# Fitting a nanobody to the helices of a DUF3572 protein

The surface this nanobody covers is mostly helical, with small hydrophobic side chains lying between acidic ones. It belongs to a DUF3572 domain-containing protein from Hyphomicrobiales. Every structure and binding effect described here is computed, and none is measured.

The target sequence: MIRQTQEQADPEMVAITALAFIAADPERLERFLLLTGTQPETIRLGARQPGFLSGVMQQVVGWEPWLLEFAAYAEMAPADVVRAADRLAAET

The starting nanobody: EVQLVESGGGVVQPGGSLRLSCVASRITIEKNSMAWYRQTPGNQRDWLATIFSSGDKLYADSVKGRFTVSRDNAKNTVYLQMNSLRPEDTALYYCRDRMNGYWGQGTLVTVSS

Structure prediction before any mutation:
């Protein structure tokens, strides 16, 4: 759950929330694992690795259905999700 | 290798318009999310607009109503129409393949009286 923001959410928290959004839905999880080649056992460790989290955000913002669904899930504007992904990539 | 080549930059007076082009090779822009960014010296690149594979578009508040992203799938080209230009729009403008992370080399836009 992401707190309401004033246009700038904590990018790492957004990415952790995006990972939860993917992992909570078997179809999203299957798609993520398939597209990234990620092994299921690395997901738990990946939440502690900023480079992995940046990759999660890139999957979300690169595919419109996930961007819109995640934005709704996180109660964020889609533009703010894109900015969070860009900020996270710059920090890692 | 994928190449994104921006063009159409130049010098224009405030209130003027420019149309930027981004020609892509070795990717199909129709199947990708394509975006425009700009950068001023000493700053990070700022996201401006995205056009998704569906044709849907998303804009940053700073350019909404003035800039329009579009594409021509037959030419594998993405466009940024910039209207009502202001001096603060002066920047190096980049095209980006959002799905794969590729960047173009940039095209310079200078808005100056």
């Amino acid at each position: 759950m992401i707190r309401q923001t004033q246009e700038q959410a904590d990018p790492e928290m957004v990415a952790i929330t995006a990972l939860a959004f993917i992992a909570a839905d078997p179809e999203r999880l299957e798609r993520f694992l398939l597209l990234t080649g990620t092994q299921p056992e690395t997901i738990r460790l990946g939440a502690r690795q900023p480079g992995f989290l940046s990759g999660v955000m890139q999957q979300v913002v690169g595919w419109e259905p996930w961007l819109l669904e995640f934005a709704a899930y996180a109660e964020m504007a889609p533009a703010d999700v894109v900015r969070a992904a860009d900020r996270l990539a710059a920090e890692t | 290798e994928v190449q994104l080549v921006e063009s159409g930059g130049g010098v224009v007076q405030p209130g003027g318009s420019l149309r930027l082009s981004c020609v892509a090779s070795r990717i199909t822009i129709e199947k990708n999310s394509m975006a425009w960014y700009r950068q001023t010296p000493g700053n990070q690149r700022d996201w401006l607009a995205t056009i998704f594979s569906s044709g849907d578009k998303l804009y940053a508040d700073s350019v909404k109503g003035r800039f329009t992203v579009s594409r021509d799938n037959a030419k594998n080209t993405v466009y940024l129409q910039m209207n009502s230009l202001r001096p603060e729009d002066t920047a190096l403008y980049y095209c980006r393949d959002r799905m794969n992370g590729y960047w173009g080399q940039g095209t310079l836009v200078t808005v100056s009286s």

Numbering is sequential along each chain, with no antibody scheme applied. At the start, the binder's CDR1 loop meets target Gly62, and CDR2 covers Glu64, Leu67 and Pro78. Framework Trp47 rests on target Ala79 and Val82, while Tyr37 and the CDR3 residues Arg96 and Arg98 gather around target Asp86. Each step edits the best design so far and is compared with it.

## 1. What do three edits across CDR1 and CDR3 do?

With p.Lys31Leu + p.Ser33Ala + p.Met99Thr, predicted affinity is much higher, and all three carry forward. Binder Ser33 hydrogen-bonds to the backbone of target Gly62, which Met99 only grazes. Afterwards, Thr99 supplies that bond and Ala33 nestles against the glycine, whose lack of a side chain allows a close approach. Binder Arg98 also gains contact with target Val61. Position 31 makes no lasting contact either way, and no edit can be credited alone.

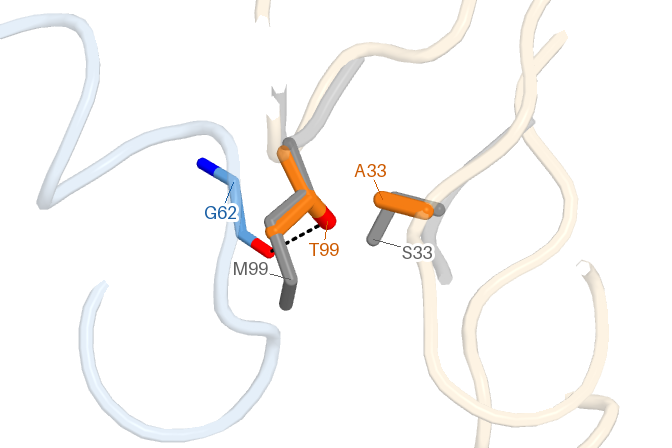
The edits p.Ser33Ala + p.Met99Thr near Gly62, with old side chains gray, new ones orange and target residues blue. The close-ups each come from a single predicted structure, whose polar contacts are dashed; the text goes by what most predictions agree on, which may be fewer bonds.

## 2. What about a hydroxyl and a charge reversal in CDR2?

The pair p.Phe52Tyr + p.Asp56Arg is predicted to stabilize the complex and is kept. Binder Tyr52 retains the ring's contacts with target Glu64 and Leu67, adding a hydrogen bond to the Val61 backbone. Asp56 holds a negative charge beside Glu64, whereas Arg56 forms a salt bridge there and reaches target Leu68.

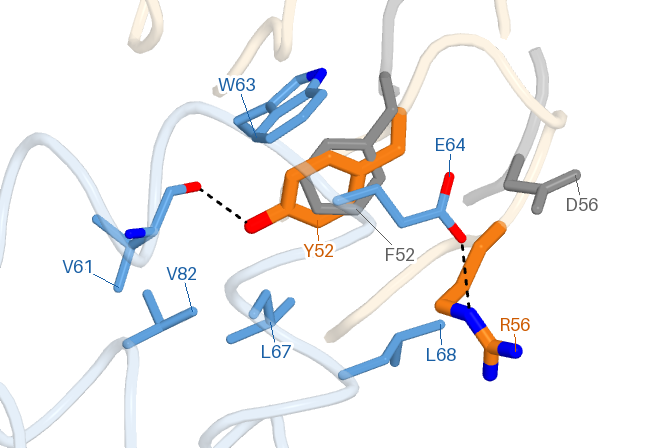
The edits p.Phe52Tyr + p.Asp56Arg with target Val61, Glu64, Leu67 and Leu68.

## 3. What if positions 52, 54 and 98 change together?

Predicted affinity is far lower with p.Tyr52Phe + p.Ser54Asp + p.Arg98Asn. No reliable pose emerges, so the new contacts are unknown. The binder gives up Tyr52's hydroxyl, Ser54's hydrogen bond to target Glu64 and Arg98's salt bridge to target Asp86. An aspartate beside Glu64 might add repulsion.

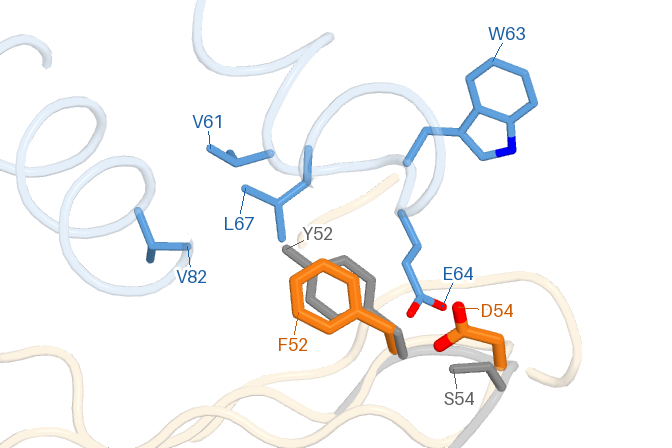
The edits p.Tyr52Phe + p.Ser54Asp, laid onto the earlier design's pose, near target Val61, Glu64 and Leu67.

## 4. Does the hydroxyl at 52 matter?

Alone, p.Tyr52Phe is predicted to destabilize the complex. The ring still lies against target Glu64 and Leu67, but the hydrogen bond to the Val61 backbone disappears, suggesting that this bond contributes.

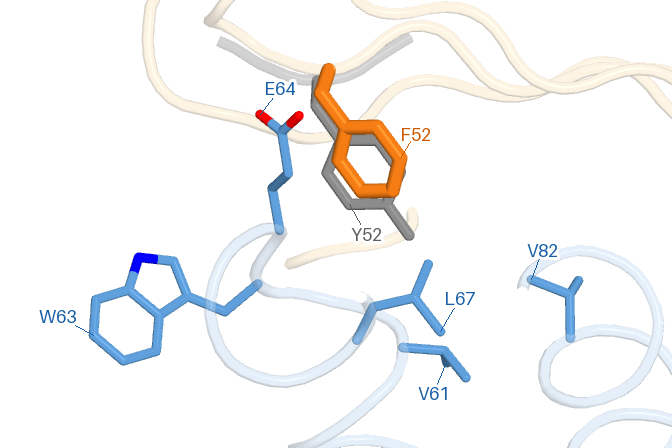
The edit p.Tyr52Phe beside target Val61, Glu64 and Leu67.

## 5. What happens when position 98 turns neutral?

The edit p.Arg98Gln raises predicted affinity and joins the best design so far. Gln98 keeps contact with target Val61 but loses arginine's hydrogen bond to Gln58 and salt bridge to Asp86. Binder Tyr37 and Arg96 also let go of Asp86, which now touches Trp47 and hydrogen-bonds to its backbone, with binder Asp46 close by. This rearrangement may account for the gain, though lost salt bridges and neighboring acids leave the contacts an incomplete explanation.

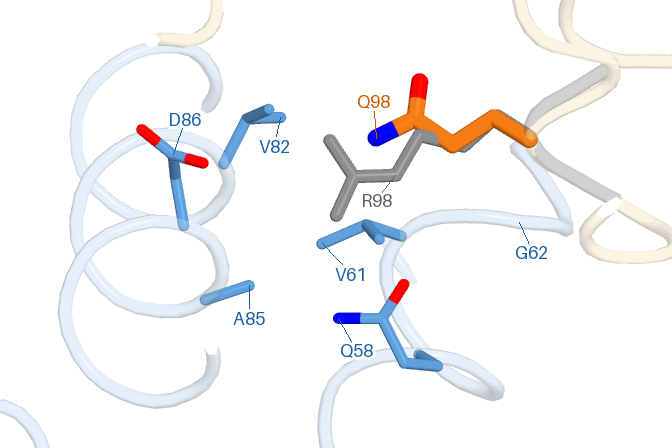
The edit p.Arg98Gln among target Gln58, Val61 and Asp86.

## 6. How do three hydrophobic replacements fare?

The combination p.Tyr52Leu + p.Tyr59Trp + p.Thr99Phe is predicted to destabilize the complex severely, leaving no dependable pose. Binder Tyr59 only brushes target Ala79, but Tyr52 and Thr99 bond to the backbone of target Val61 and Gly62. Neither leucine's side chain nor phenylalanine's can do that, which is a plausible cause.

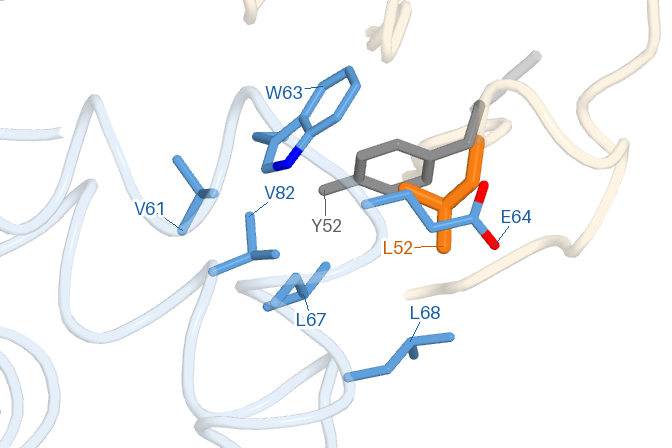
The edit p.Tyr52Leu near target Val61, Glu64 and Leu67.

## 7. How does Phe52 behave alongside Gln98?

In this background, p.Tyr52Phe gives much lower predicted affinity. The bond to target Val61 goes again, and now binder Ala33 also leaves target Gly62 while Leu58 leaves target Ala79. The hydroxyl may help seat the wider interface.

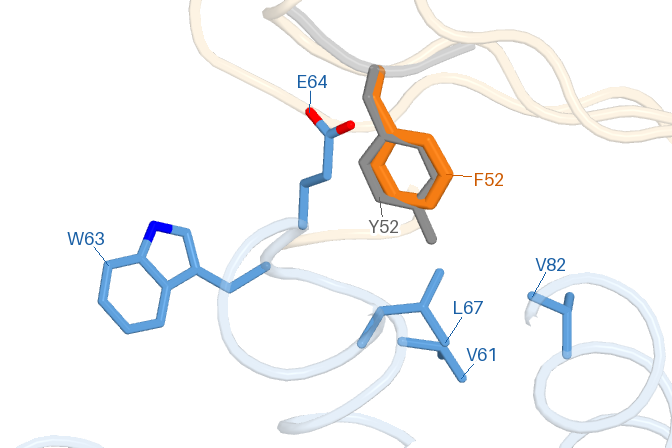
The edit p.Tyr52Phe with target Val61, Glu64, Leu67 and Val82.

## 8. What comes of histidine at 56 with two conservative edits?

Predicted affinity is lower for p.Arg56His + p.Leu58Ile + p.Thr99Ser. Binder His56 hydrogen-bonds to target Glu64 but lacks the salt bridge and the Leu68 contact. Ile58 keeps target Pro78 and loses Ala79, while Ser99 preserves the Gly62 bond. Target Asp86 returns to binder Tyr37 and Arg96, dropping its backbone bond with Trp47. The individual effects cannot be separated.

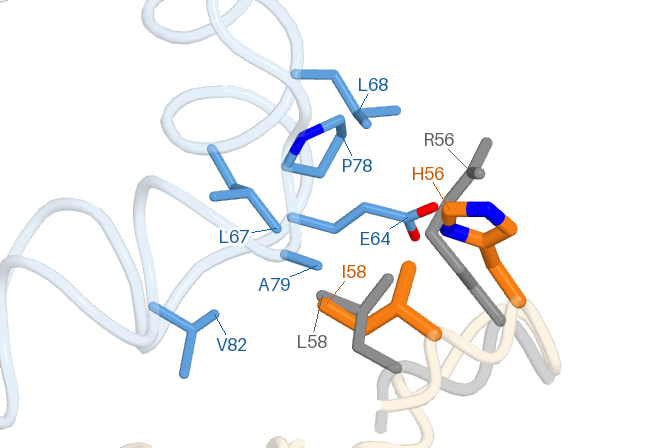
The edits p.Arg56His + p.Leu58Ile near target Glu64, Leu68, Pro78 and Ala79.

## 9. What does a small polar residue do at 56?

The single edit p.Arg56Ser is predicted to destabilize the complex. Serine hydrogen-bonds to target Glu64, but has neither arginine's charge nor its reach to Leu68. Target Asp86 again switches from binder Trp47 to Tyr37 and Arg96, so the cost may not be purely local.

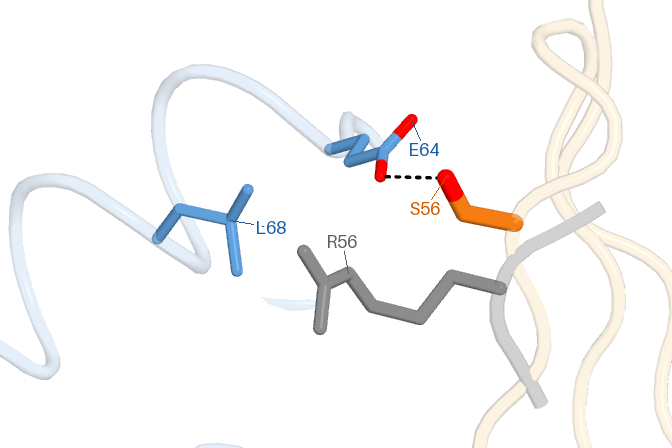
The edit p.Arg56Ser beside target Glu64 and Leu68.

## 10. What if the arginines at 56 and 96 are both replaced?

With p.Arg56Asn + p.Arg96Pro, predicted affinity falls sharply. Binder Asn56 trades the salt bridge to target Glu64 for a hydrogen bond and misses Leu68. At the base of CDR3, Arg96 hydrogen-bonds to target Gln58 in the best design so far; proline makes no lasting contact and may also distort the backbone. Binder Leu58 loses target Ala79 too.

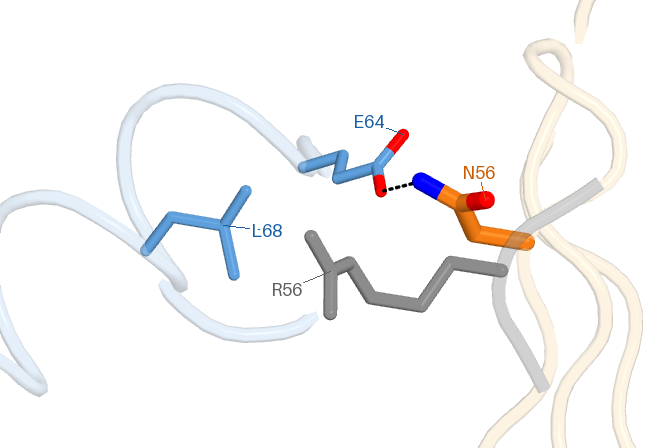
The edit p.Arg56Asn near target Glu64 and Leu68.

## 11. How does Phe52 pair with a shorter amide at 98?

A large drop in predicted affinity follows p.Tyr52Phe + p.Gln98Asn. Both positions lose their hold on target Val61: Phe52 lacks the hydroxyl, and Asn98 merely skims Gln58 and Gly62. Since Phe52 alone is already very costly, asparagine's share is unclear.

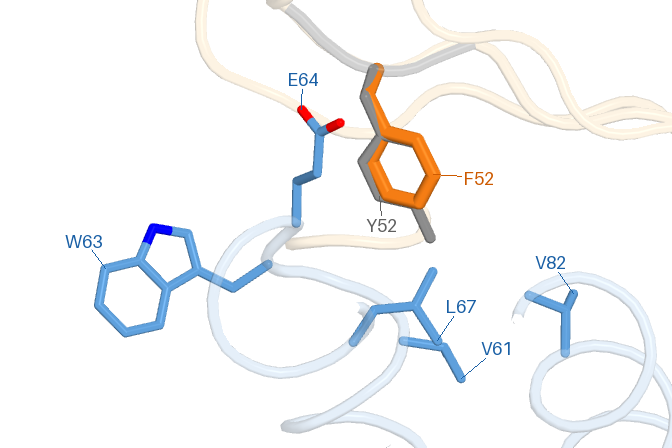
The edit p.Tyr52Phe facing target Val61, Glu64 and Leu67.

## 12. What do a larger ring, a methionine and an acid bring?

Together, p.Tyr52Trp + p.Ser54Met + p.Thr99Asp are predicted to destabilize the complex greatly, and the binder's placement becomes uncertain. They remove three hydroxyls that bond to target Val61, Glu64 and Gly62, respectively. Those losses, or the added bulk and charge, could be responsible.

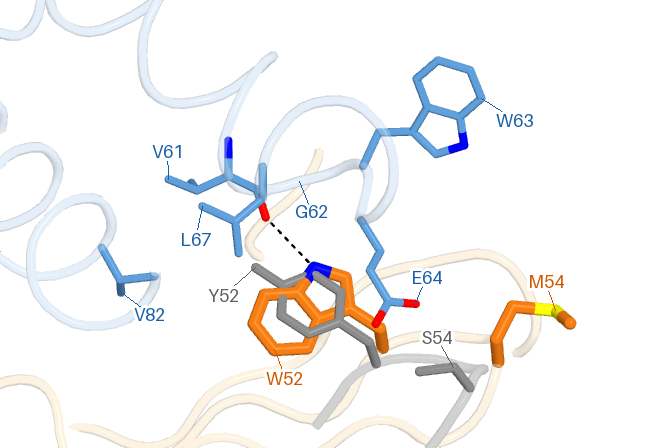
The edits p.Tyr52Trp + p.Ser54Met near target Val61, Gly62, Glu64 and Leu67.

## 13. What follows from proline at 59 and histidine at 96?

Predicted affinity is much lower with p.Tyr59Pro + p.Arg96His. Binder position 59 hardly meets target Ala79 before or after, though proline could strain its strand. His96 loses arginine's bond to target Gln58. Binder Trp47 gains contact with target Arg83 but loses its backbone bond to Asp86. Either edit could be the cause.

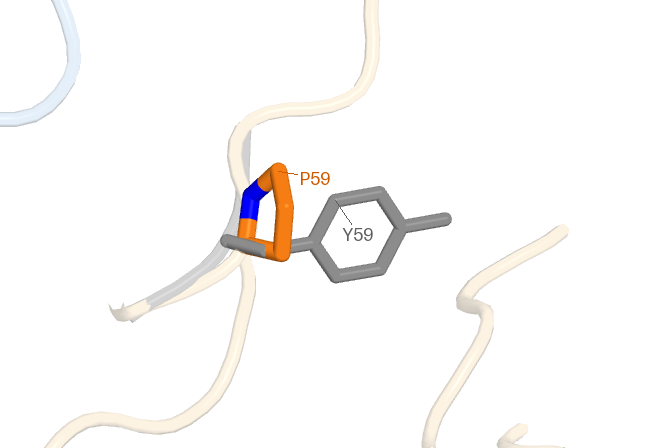
The edit p.Tyr59Pro, with no target residue close enough to be drawn.

## 14. What if two polar side chains face Gly62?

The pair p.Ala33Ser + p.Thr99Asn is predicted to destabilize the complex strongly. Binder Ser33 replaces alanine's snug contact with a hydrogen bond to the target Gly62 backbone, and Asn99 bonds there as threonine does. The contacts do not explain so large a loss, though two polar groups might crowd the site.

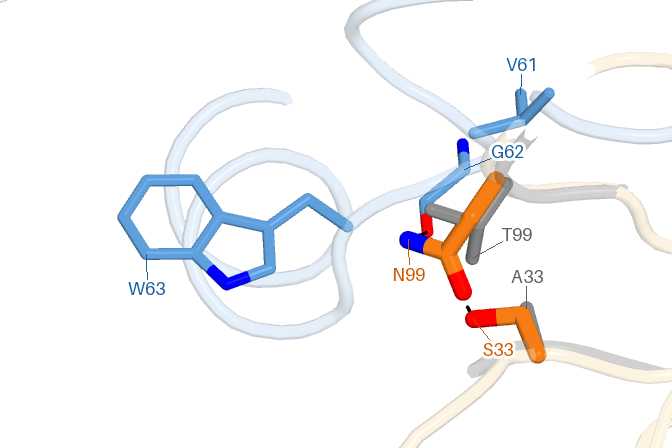
The edits p.Ala33Ser + p.Thr99Asn around target Val61, Gly62 and Trp63.

## 15. What does asparagine at 56 do by itself?

On its own, p.Arg56Asn lowers predicted affinity. Asn56 touches and hydrogen-bonds to target Glu64, but the salt bridge and Leu68 contact are gone, as with serine and histidine. The loss is smaller than in step 10, suggesting that Pro96 adds a cost there.

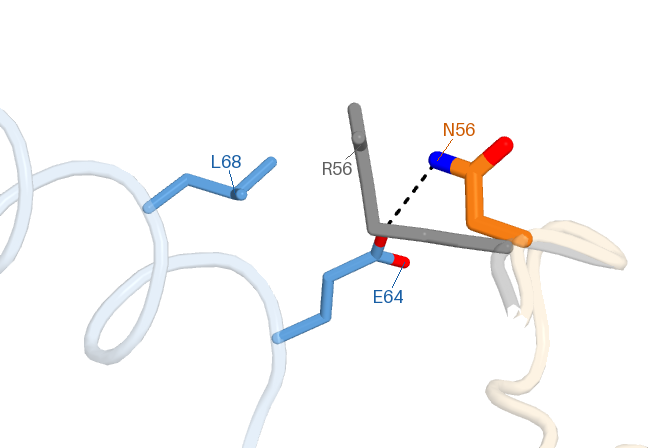
The edit p.Arg56Asn with target Glu64 and Leu68.

## 16. How does arginine sit at position 50?

The CDR2 edit p.Thr50Arg brings far lower predicted affinity. Threonine only grazes target Val82, while arginine presses against it and bonds to the Val61 backbone. However, binder Ala33 loses target Gly62, and Trp47 loses its backbone bond to target Asp86. The long side chain may push its neighbors out of place.

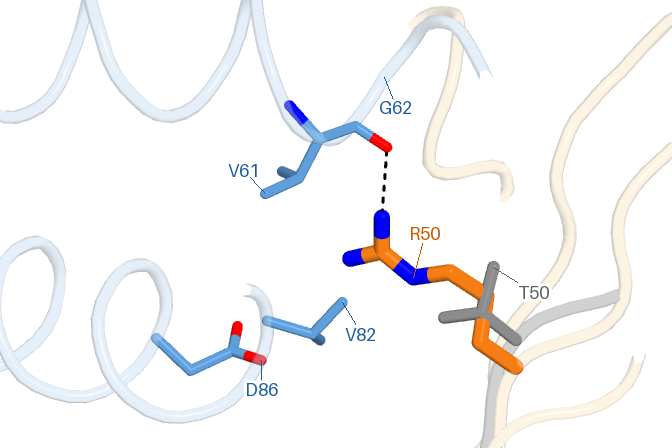
The edit p.Thr50Arg among target Val61, Gly62, Val82 and Asp86.

## 17. What do three edits along CDR2 do?

The set p.Thr50Ser + p.Ser54Lys + p.Leu58Ile is predicted to destabilize the complex substantially. Binder Ser50, like threonine, scarcely reaches target Val82. Lys54 loses serine's hydrogen bond to target Glu64 and forms no salt bridge, despite its charge. Ile58 shifts from target Pro78 and Ala79 to Val82. The changes at 54 and 58 look likelier causes, but neither is isolated.

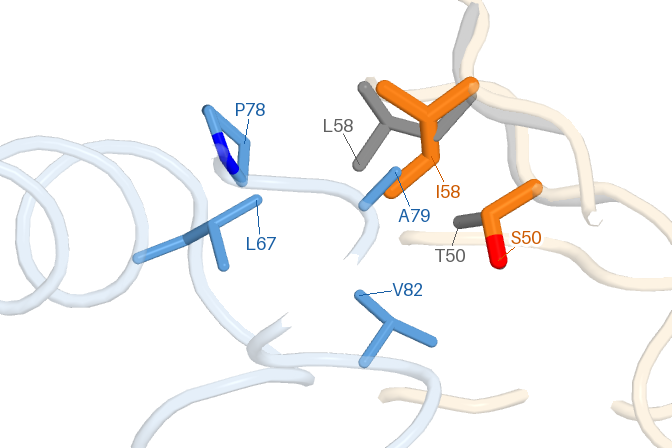
The edits p.Thr50Ser + p.Leu58Ile near target Pro78, Ala79 and Val82.

## What does this target want from a binder?

The best design overall comes from step 5 and carries p.Lys31Leu + p.Ser33Ala + p.Phe52Tyr + p.Asp56Arg + p.Arg98Gln + p.Met99Thr. Its predicted affinity is far higher than the starting nanobody's, and its interface is modelled with confidence.

Its sequence: EVQLVESGGGVVQPGGSLRLSCVASRITIELNAMAWYRQTPGNQRDWLATIYSSGRKLYADSVKGRFTVSRDNAKNTVYLQMNSLRPEDTALYYCRDQTNGYWGQGTLVTVSS

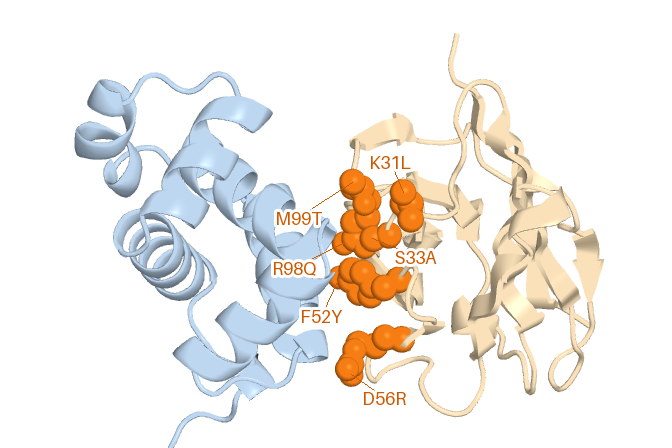
The final complex, with the target pale blue, the binder pale orange and side chains that differ from the start as orange spheres.

Single edits give the clearest guidance. The predictions favor tyrosine at binder position 52, bonding to the target Val61 backbone; a long, positive arginine at 56, reaching Glu64 and Leu68; and neutral glutamine over arginine at 98, against Val61.

Combined edits give more tentative support to small Ala33 and hydroxyl-bearing Thr99 at target Gly62, Ser54 at Glu64, hydrophobic Leu58 over Pro78 and Ala79, and Arg96 at Gln58. Framework Trp47, never edited, covers target Ala79, Val82 and Asp86.

The predictions disfavor removing the hydroxyl at 52, putting short neutral residues at 56 and placing a bulky arginine at 50. Variants with proline at 59 or 96, or acids at 54 or 99, also fare poorly, though always alongside other edits. An added hydrogen bond or salt bridge appears to help only when the surrounding fit suits it.